# Substitutions in a minibinder against a DUF1488 domain-containing protein

The binder covers a patch of β-strands and neighbouring loops on its target, a DUF1488 domain-containing protein from Betaproteobacteria. This surface mixes alanines and prolines with charged side chains, including a lysine from a nearby helix. The binder is a helical protein of 81 residues.

Target sequence: MQIIFPKQSAIDPDTMGVAFPVEVDGVRRRVLISTEALEDHFGGDHNPDKKSVFEANRHIIEAKARQIIESGAQGDVLLRTAMF

Starting binder: SRRRTLLRYVAILREAARQGESAEALRRVVSEGLREAGVELTPRRLAFIERELRAARSDPERAEAARELITFLRFQAYLLN

Co-folded model of the target and the binder:
């Protein structure tokens, strides 16, 4: 299984979290990290710029997403606060 | 392709923002781009667009105008085929 994380990220207006891409065996998928996870685990509770909080911790967050994908998750990957 | 269609609108939006076009003109470009690319325009997405356009209008640094909208649209384009 080949997993690649392109460098894009964006605020997801539907959840108010941060969305970022992943490619799994060449298939484009979306990862979403909740505002709660950013606040609880990455210092986001005092920084309104959630994209900046995400980018400062991108490698840790991507590593979690990889772990979940490797365990067999399909479609969008939702990173909730309990997973950290 | 829907991806190429949306990316064309991103280019239009970036130029319109750089030229200081009205918030209404920018909103039209965003809305048309999402619609033509088949990307859903939910109420939360509309609220986000309106908020970002209001923030861009009051931002003294016009070069950053619409940056979050452009980032959002490029990400939506990335997800399209």
């Amino acid at each position: 299984m080949q997993i690649i994380f392109p460098k894009q990220s964006a605020i997801d207006p539907d959840t108010m979290g941060v969305a970022f891409p992943v490619e799994v065996d060449g298939v484009r998928r979306r990862v979403l990290i909740s505002t709660e996870a950013l606040e609880d685990h990455f210092g986001g509770d005092h920084n309104p710029d959630k994209k900046s909080v995400f980018e400062a911790n991108r490698h840790i967050i991507e590593a979690k997403a990889r772990q979940i994908i490797e365990s067999g998750a399909q479609g969008d990957v939702l990173l909730r606060t309990a997973m950290f | 392709s829907r991806r190429r269609t949306l990316l064309r609108y991103v280019a239009i939006l970036r130029e319109a923002a750089r030229q200081g076009e009205s918030a209404e003109a920018l909103r039209r470009v965003v809305s048309e781009g999402l619609r033509e690319a088949g990307v859903e325009l939910t109420p939360r997405r509309l609220a986000f667009i309106e908020r970002e356009l209001r923030a861009a209008r009051s931002d003294p640094e016009r070069a950053e105008a619409a940056r979050e909208l452009i980032t959002f649209l490029r990400f939506q384009a990335y997800l399209l085929n």

Nothing here is measured in a lab: every structure and outcome is a computed prediction. Each variant is made from the running best, initially the starting binder, and compared with it.

## Y78W

Binder Tyr78, in helix 4, lies against target Pro6, Pro21, Glu23 and Arg28, with a hydrogen bond to Glu23 and a backbone hydrogen bond to Arg28. What does tryptophan do here?

Result: The variant is a better predicted binder and becomes the running best. Trp78 gives up the Pro6 contact and the Glu23 hydrogen bond but keeps the rest, while binder Phe75 gains contact with target Gln8. The broader ring may cover Pro21 and the nonpolar parts of Glu23 and Arg28 more fully.

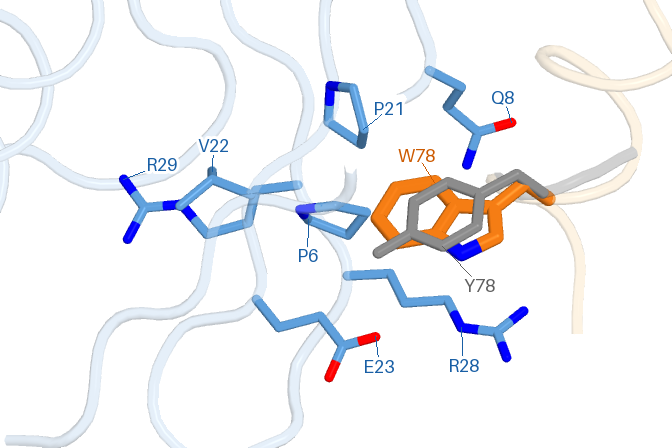
Y78W, with the old side chain gray, the new one orange and target residues, including Pro21, Glu23 and Arg28, blue. Dashes in these pictures mark polar contacts in a single prediction; the text follows the consensus of the predictions, so the two can differ.

## W78F

Binder Trp78 rests on target Pro21, Glu23 and Arg28. How does phenylalanine compare?

Result: Predicted binding is much weaker, so Trp78 stays. Phe78 touches the same residues plus target Pro6, but lacks the backbone hydrogen bond to Arg28. Binder Arg45 and Phe75 also lose packing against target Asp14 and Gln8, respectively. A smaller ring with no polar group may seat the helix less well.

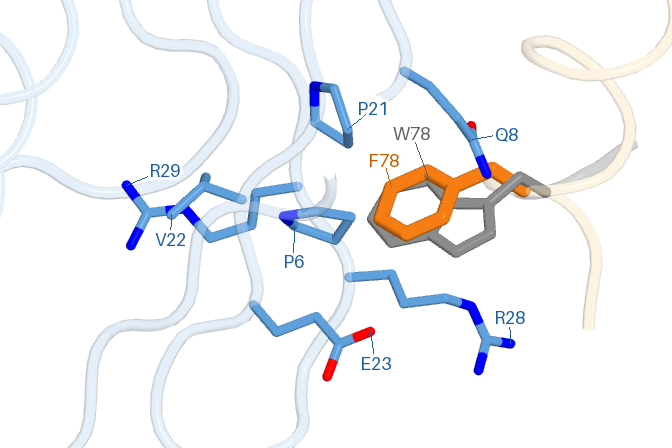
W78F beside target Pro6, Pro21, Glu23 and Arg28.

## W78R

Binder Trp78 touches both acidic Glu23 and basic Arg28 on the target. What happens when arginine brings a positive charge?

Result: This is a far poorer predicted binder, and it cannot be placed reliably on the target. Losing the ring over target Pro21, along with repulsion from Arg28, may outweigh any attraction to Glu23.

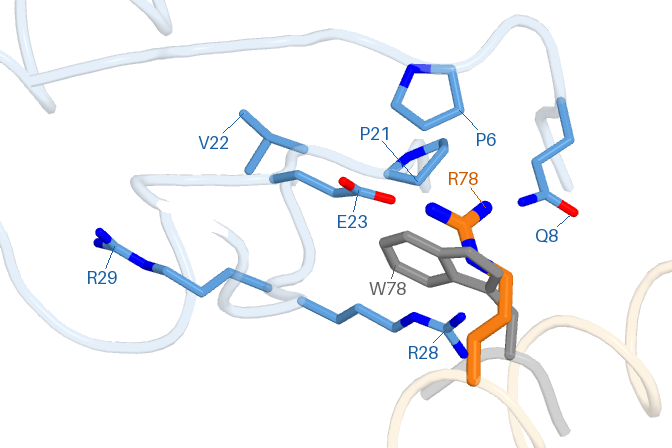
W78R laid onto the earlier design's pose, near target Pro21, Glu23 and Arg28.

## F75Y

Binder Phe75, also in helix 4, contacts target Gln8, Ala10, Ala19, Phe20, Pro21 and Arg30. What does tyrosine's added hydroxyl do?

Result: The variant is expected to be a much weaker binder. Tyr75 keeps all these neighbours except Gln8, and binder Leu80 gains a backbone hydrogen bond to target Arg28. The contacts hardly explain the drop, though burying a hydroxyl against a largely nonpolar patch may be costly.

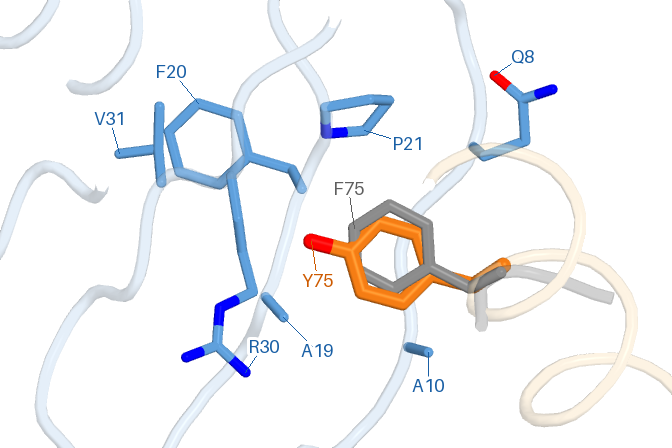
F75Y among target Ala10, Ala19, Phe20, Pro21 and Arg30.

## W78Q

The ring of binder Trp78 spans target Pro21, Glu23 and Arg28. How does neutral, polar glutamine fare in its place?

Result: Predicted binding is far weaker, and the modelled complex is too uncertain to read contacts from. Since glutamine adds no charge, the missing ring is the likely cause.

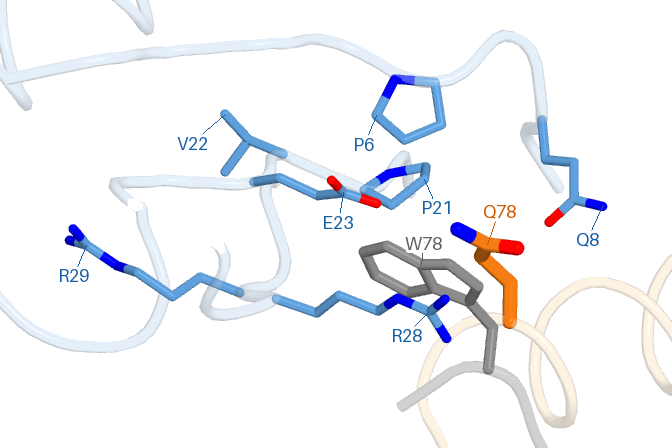
W78Q with target Pro21, Glu23 and Arg28.

## R14E and L26M

Binder Arg14, in helix 1, and Leu26, in helix 2, make no consistent contact with the target. What follows from changing them to glutamate and methionine?

Result: Predicted binding is stronger, and both substitutions join Y78W in the running best. Neither new residue consistently touches the target, so their contacts do not explain the gain. An effect on the binder's fold or overall charge is possible, and neither substitution can be credited alone.

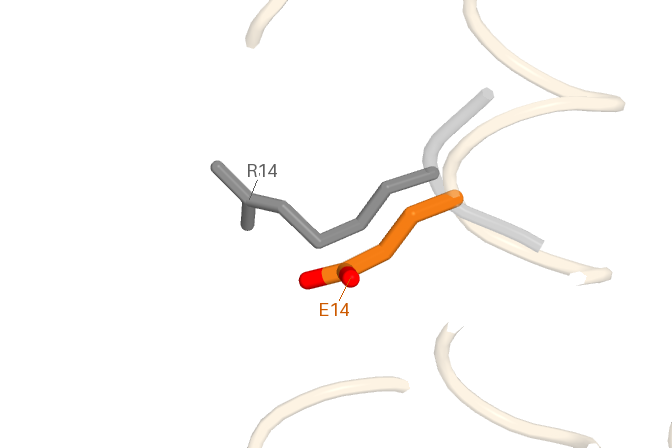
R14E, with no target residue close enough to be drawn.

## R45Q and W78E

Binder Arg45, in helix 3, touches target Pro13, forms a salt bridge with Asp14 and lies near the like-charged Arg30. Binder Trp78 covers target Pro21, Glu23 and Arg28. What if they become glutamine and glutamate, respectively?

Result: The pair makes a far poorer predicted binder. Gln45 keeps only Pro13. Glu78 touches target Gln8 and Pro21, keeps the backbone hydrogen bond to Arg28 and adds a salt bridge with it.

Elsewhere, binder Thr42 and Leu79 gain packing against target Asp14 and Pro21, while binder Glu68 loses its salt bridge with target Lys51 and binder Thr71 leaves target Ala10. The new contacts apparently cannot repay the losses, but the effects of the two substitutions are entangled.

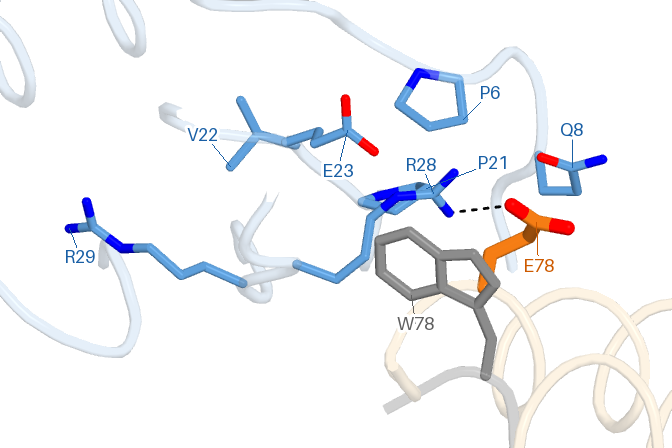
W78E near target Gln8, Pro21 and Arg28.

## W78E

With binder Arg45 left in place, what happens when glutamate replaces Trp78 over target Pro21, Glu23 and Arg28?

Result: Predicted binding is again much weaker, this time without a dependable bound arrangement. W78E is therefore enough to cause a large drop, perhaps because it removes the ring and puts a negative charge near Glu23. The effect of R45Q alone remains unknown.

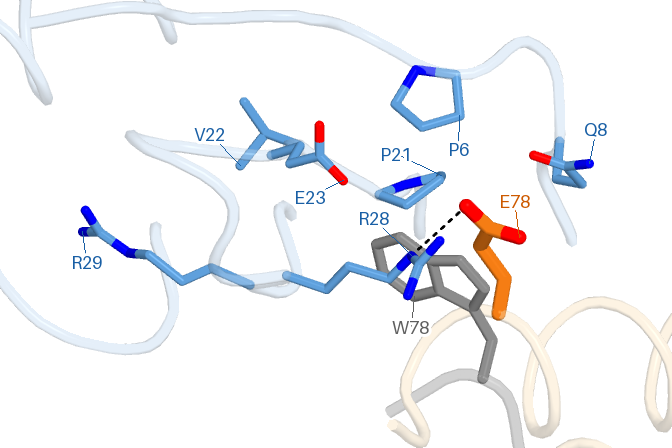
W78E beside target Pro21, Glu23 and Arg28.

## E68A and F75W

Binder Glu68, in helix 4, forms a salt bridge with target Lys51, and binder Phe75 sits on target Ala10, Ala19, Phe20, Pro21 and Arg30. How do alanine at 68 and tryptophan at 75 fare together?

Result: The variant is expected to be a far weaker binder, and its position on the target is uncertain. The lost charge pair, crowding by the larger ring, or both could be responsible.

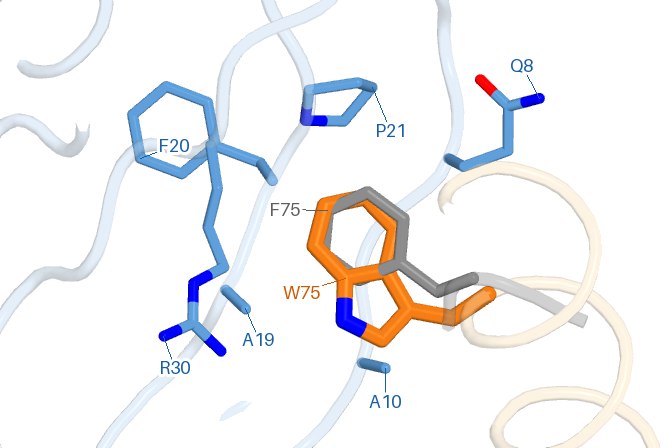
F75W among target Ala10, Ala19, Phe20 and Pro21.

## W78R in the binder carrying R14E and L26M

Binder Trp78 still lies on target Pro21, Glu23 and Arg28. What does arginine do now that the binder is less positively charged overall?

Result: Once more, predicted binding is much weaker, with no trustworthy placement. The preference for a ring here seems to persist despite the changes elsewhere.

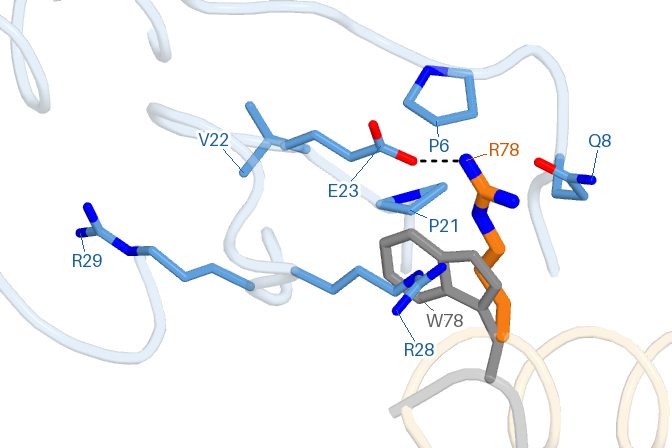
W78R with target Pro21, Glu23 and Arg28.

## F75N

Binder Phe75 covers the target strands around Ala10, Ala19 and Pro21. What is the effect of a small, polar asparagine?

Result: The variant is a much poorer predicted binder, with no clear way of docking. A short amide probably leaves this nonpolar patch poorly covered.

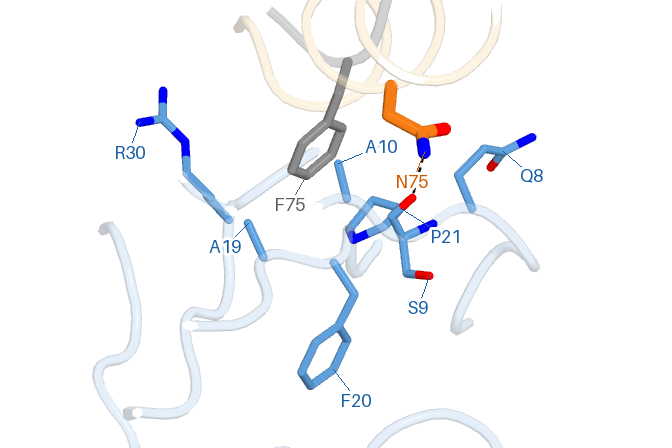
F75N near target Ala10, Ala19, Phe20 and Pro21.

## F75Y in the binder carrying R14E and L26M

In this background, binder Phe75 touches target Ala10, Ala19, Phe20, Pro21 and Arg30. How does tyrosine compare here?

Result: Predicted binding is far weaker, although Tyr75 has exactly the same neighbours. The contacts offer no explanation, but the repeated outcome suggests that the hydroxyl is unwelcome through its polarity or added length.

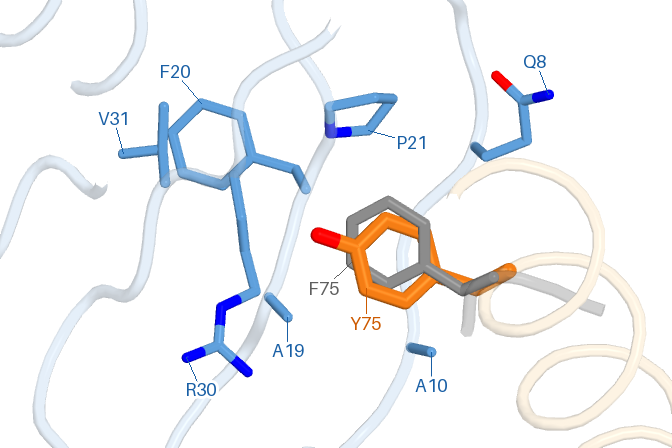
F75Y beside target Ala10, Ala19, Pro21 and Arg30.

## R44F

Binder Arg44, in helix 3, leans on Asp14 in a target loop and hydrogen-bonds to its backbone. What does phenylalanine do here?

Result: Predicted binding is about the same, and the running best keeps Arg44. Phe44 loses the hydrogen bond but touches target Pro13 as well as Asp14, so the added packing may offset the loss.

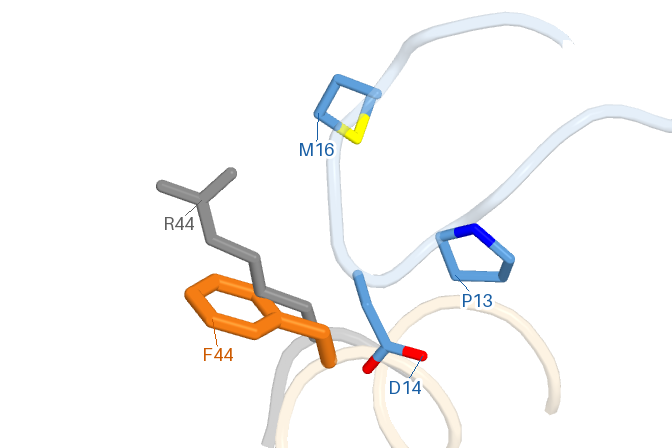
R44F with target Pro13, Asp14 and Met16.

## F75K

Binder Phe75 meets target Ala10, Ala19, Phe20, Pro21 and Arg30. How does a long, flexible lysine fare?

Result: A far weaker binder is expected, and no reliable complex emerges. Lysine's charge is probably costly to bury on this patch, particularly near Arg30.

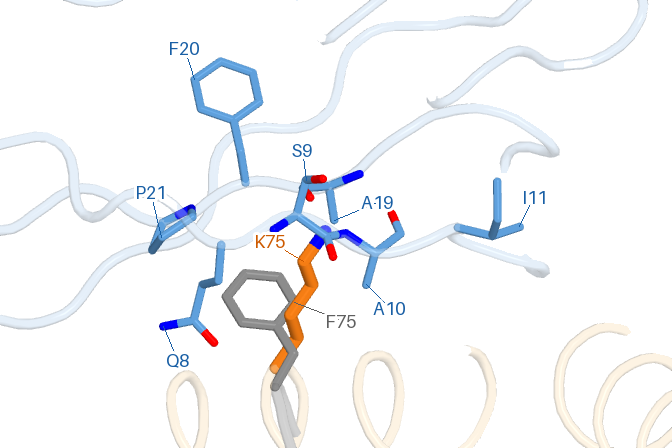
F75K laid onto the earlier design's pose, near target Ala10, Ala19 and Pro21.

## F75Q

Glutamine is uncharged and reaches farther than asparagine. What happens when it replaces binder Phe75 against target Ala10, Ala19 and Pro21?

Result: Predicted binding is much weaker, and the binder's placement is unresolved. Both amides fare badly, which points to polarity more than reach as the likely problem.

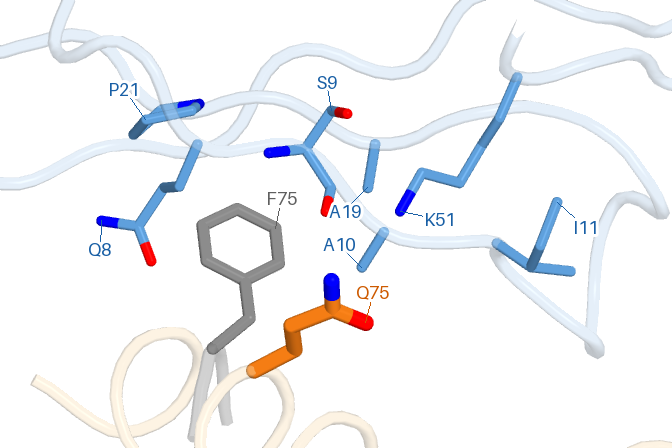
F75Q laid onto the earlier design's pose, beside target Ala10, Ala19 and Pro21.

## E68F and L79E

In helix 4, binder Glu68 pairs with target Lys51, while binder Leu79 lies along target Arg29 and Arg30. What comes of phenylalanine at 68 together with glutamate at 79?

Result: This is a far poorer predicted binder, whose contacts cannot be assigned with confidence. Any attraction between Glu79 and the arginines may be outweighed by losing the salt bridge, the leucine's packing or both.

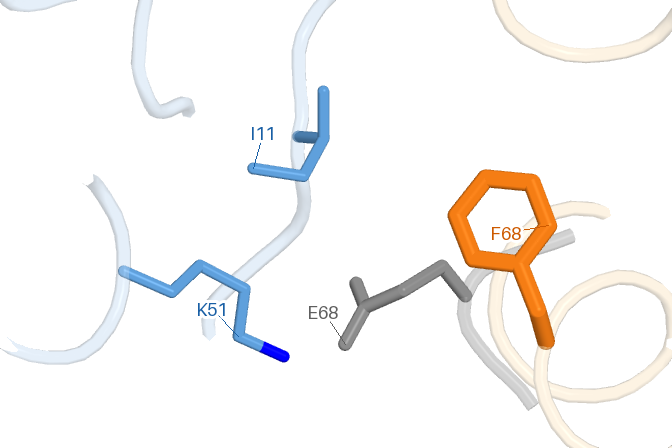
E68F laid onto the earlier design's pose, with target Ile11 and Lys51.

## F75I

The flat ring of binder Phe75 contacts target Ala10, Ala19, Phe20, Pro21 and Arg30. How does a smaller, branched isoleucine compare?

Result: The variant is expected to be a stronger binder and becomes the running best. Ile75 touches only Ala10, Phe20 and Pro21. Binder Trp78 gains contact with target Val22 and a hydrogen bond to the backbone of target Arg29. Binder Arg3 now rests against target Arg28, while binder Arg45 leaves target Pro13. A compact, nonpolar side chain may let the helix settle in a way that suits Trp78.

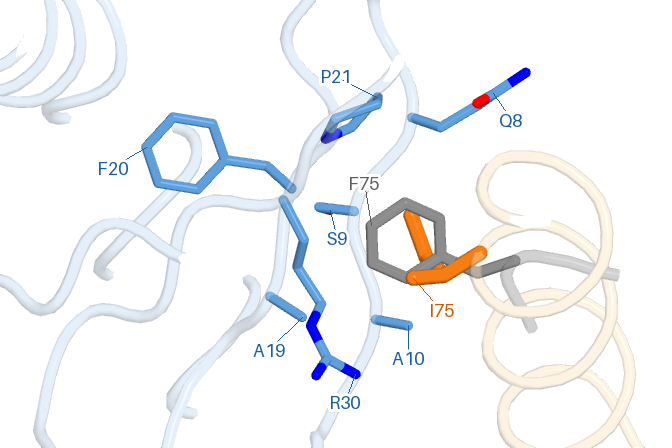
F75I among target Ala10, Phe20 and Pro21.

## The design with R14E, L26M, F75I and Y78W

The overall best design carries these four substitutions and is a far better predicted binder than the start, with a confidently modelled interface.

Final binder: SRRRTLLRYVAILEEAARQGESAEAMRRVVSEGLREAGVELTPRRLAFIERELRAARSDPERAEAARELITFLRIQAWLLN

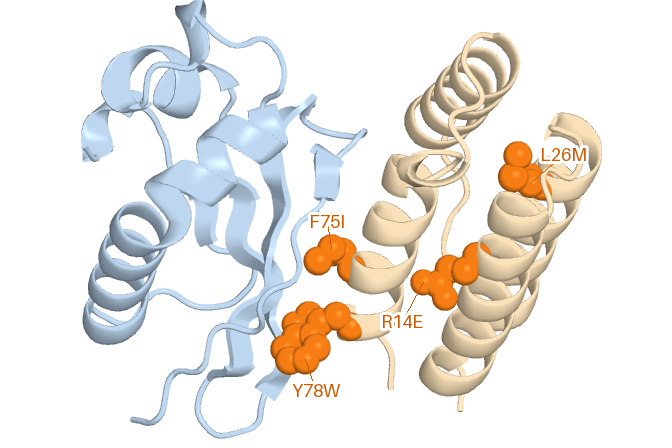
The whole final complex, with the target pale blue, the binder pale orange and the side chains that differ from the start as orange spheres.

## What this target wants from a binder

The predictions favor an interface built on binder helix 4, with positions 75 and 78 meeting the target around Pro21. Position 75 does best with a nonpolar side chain, isoleucine ahead of phenylalanine. Position 78 does best with tryptophan, a broad ring that can also donate a hydrogen bond.

Around this core, binder Thr71 touches target Ala10, binder Phe48 and Phe72 cover target Pro13, and binder Leu79 lies along target Arg29 and Arg30. Salt bridges link binder Arg45 to target Asp14 and binder Glu68 to target Lys51. These residues are reasonable to keep, though none is tested alone. Binder position 44 accepts arginine or phenylalanine, and R14E with L26M is favored as a pair away from the interface.

The predictions argue against polar or charged side chains at binder position 75, including tyrosine, and against trading Trp78 for phenylalanine, glutamine or a charged residue, even with an opposite charge nearby on the target.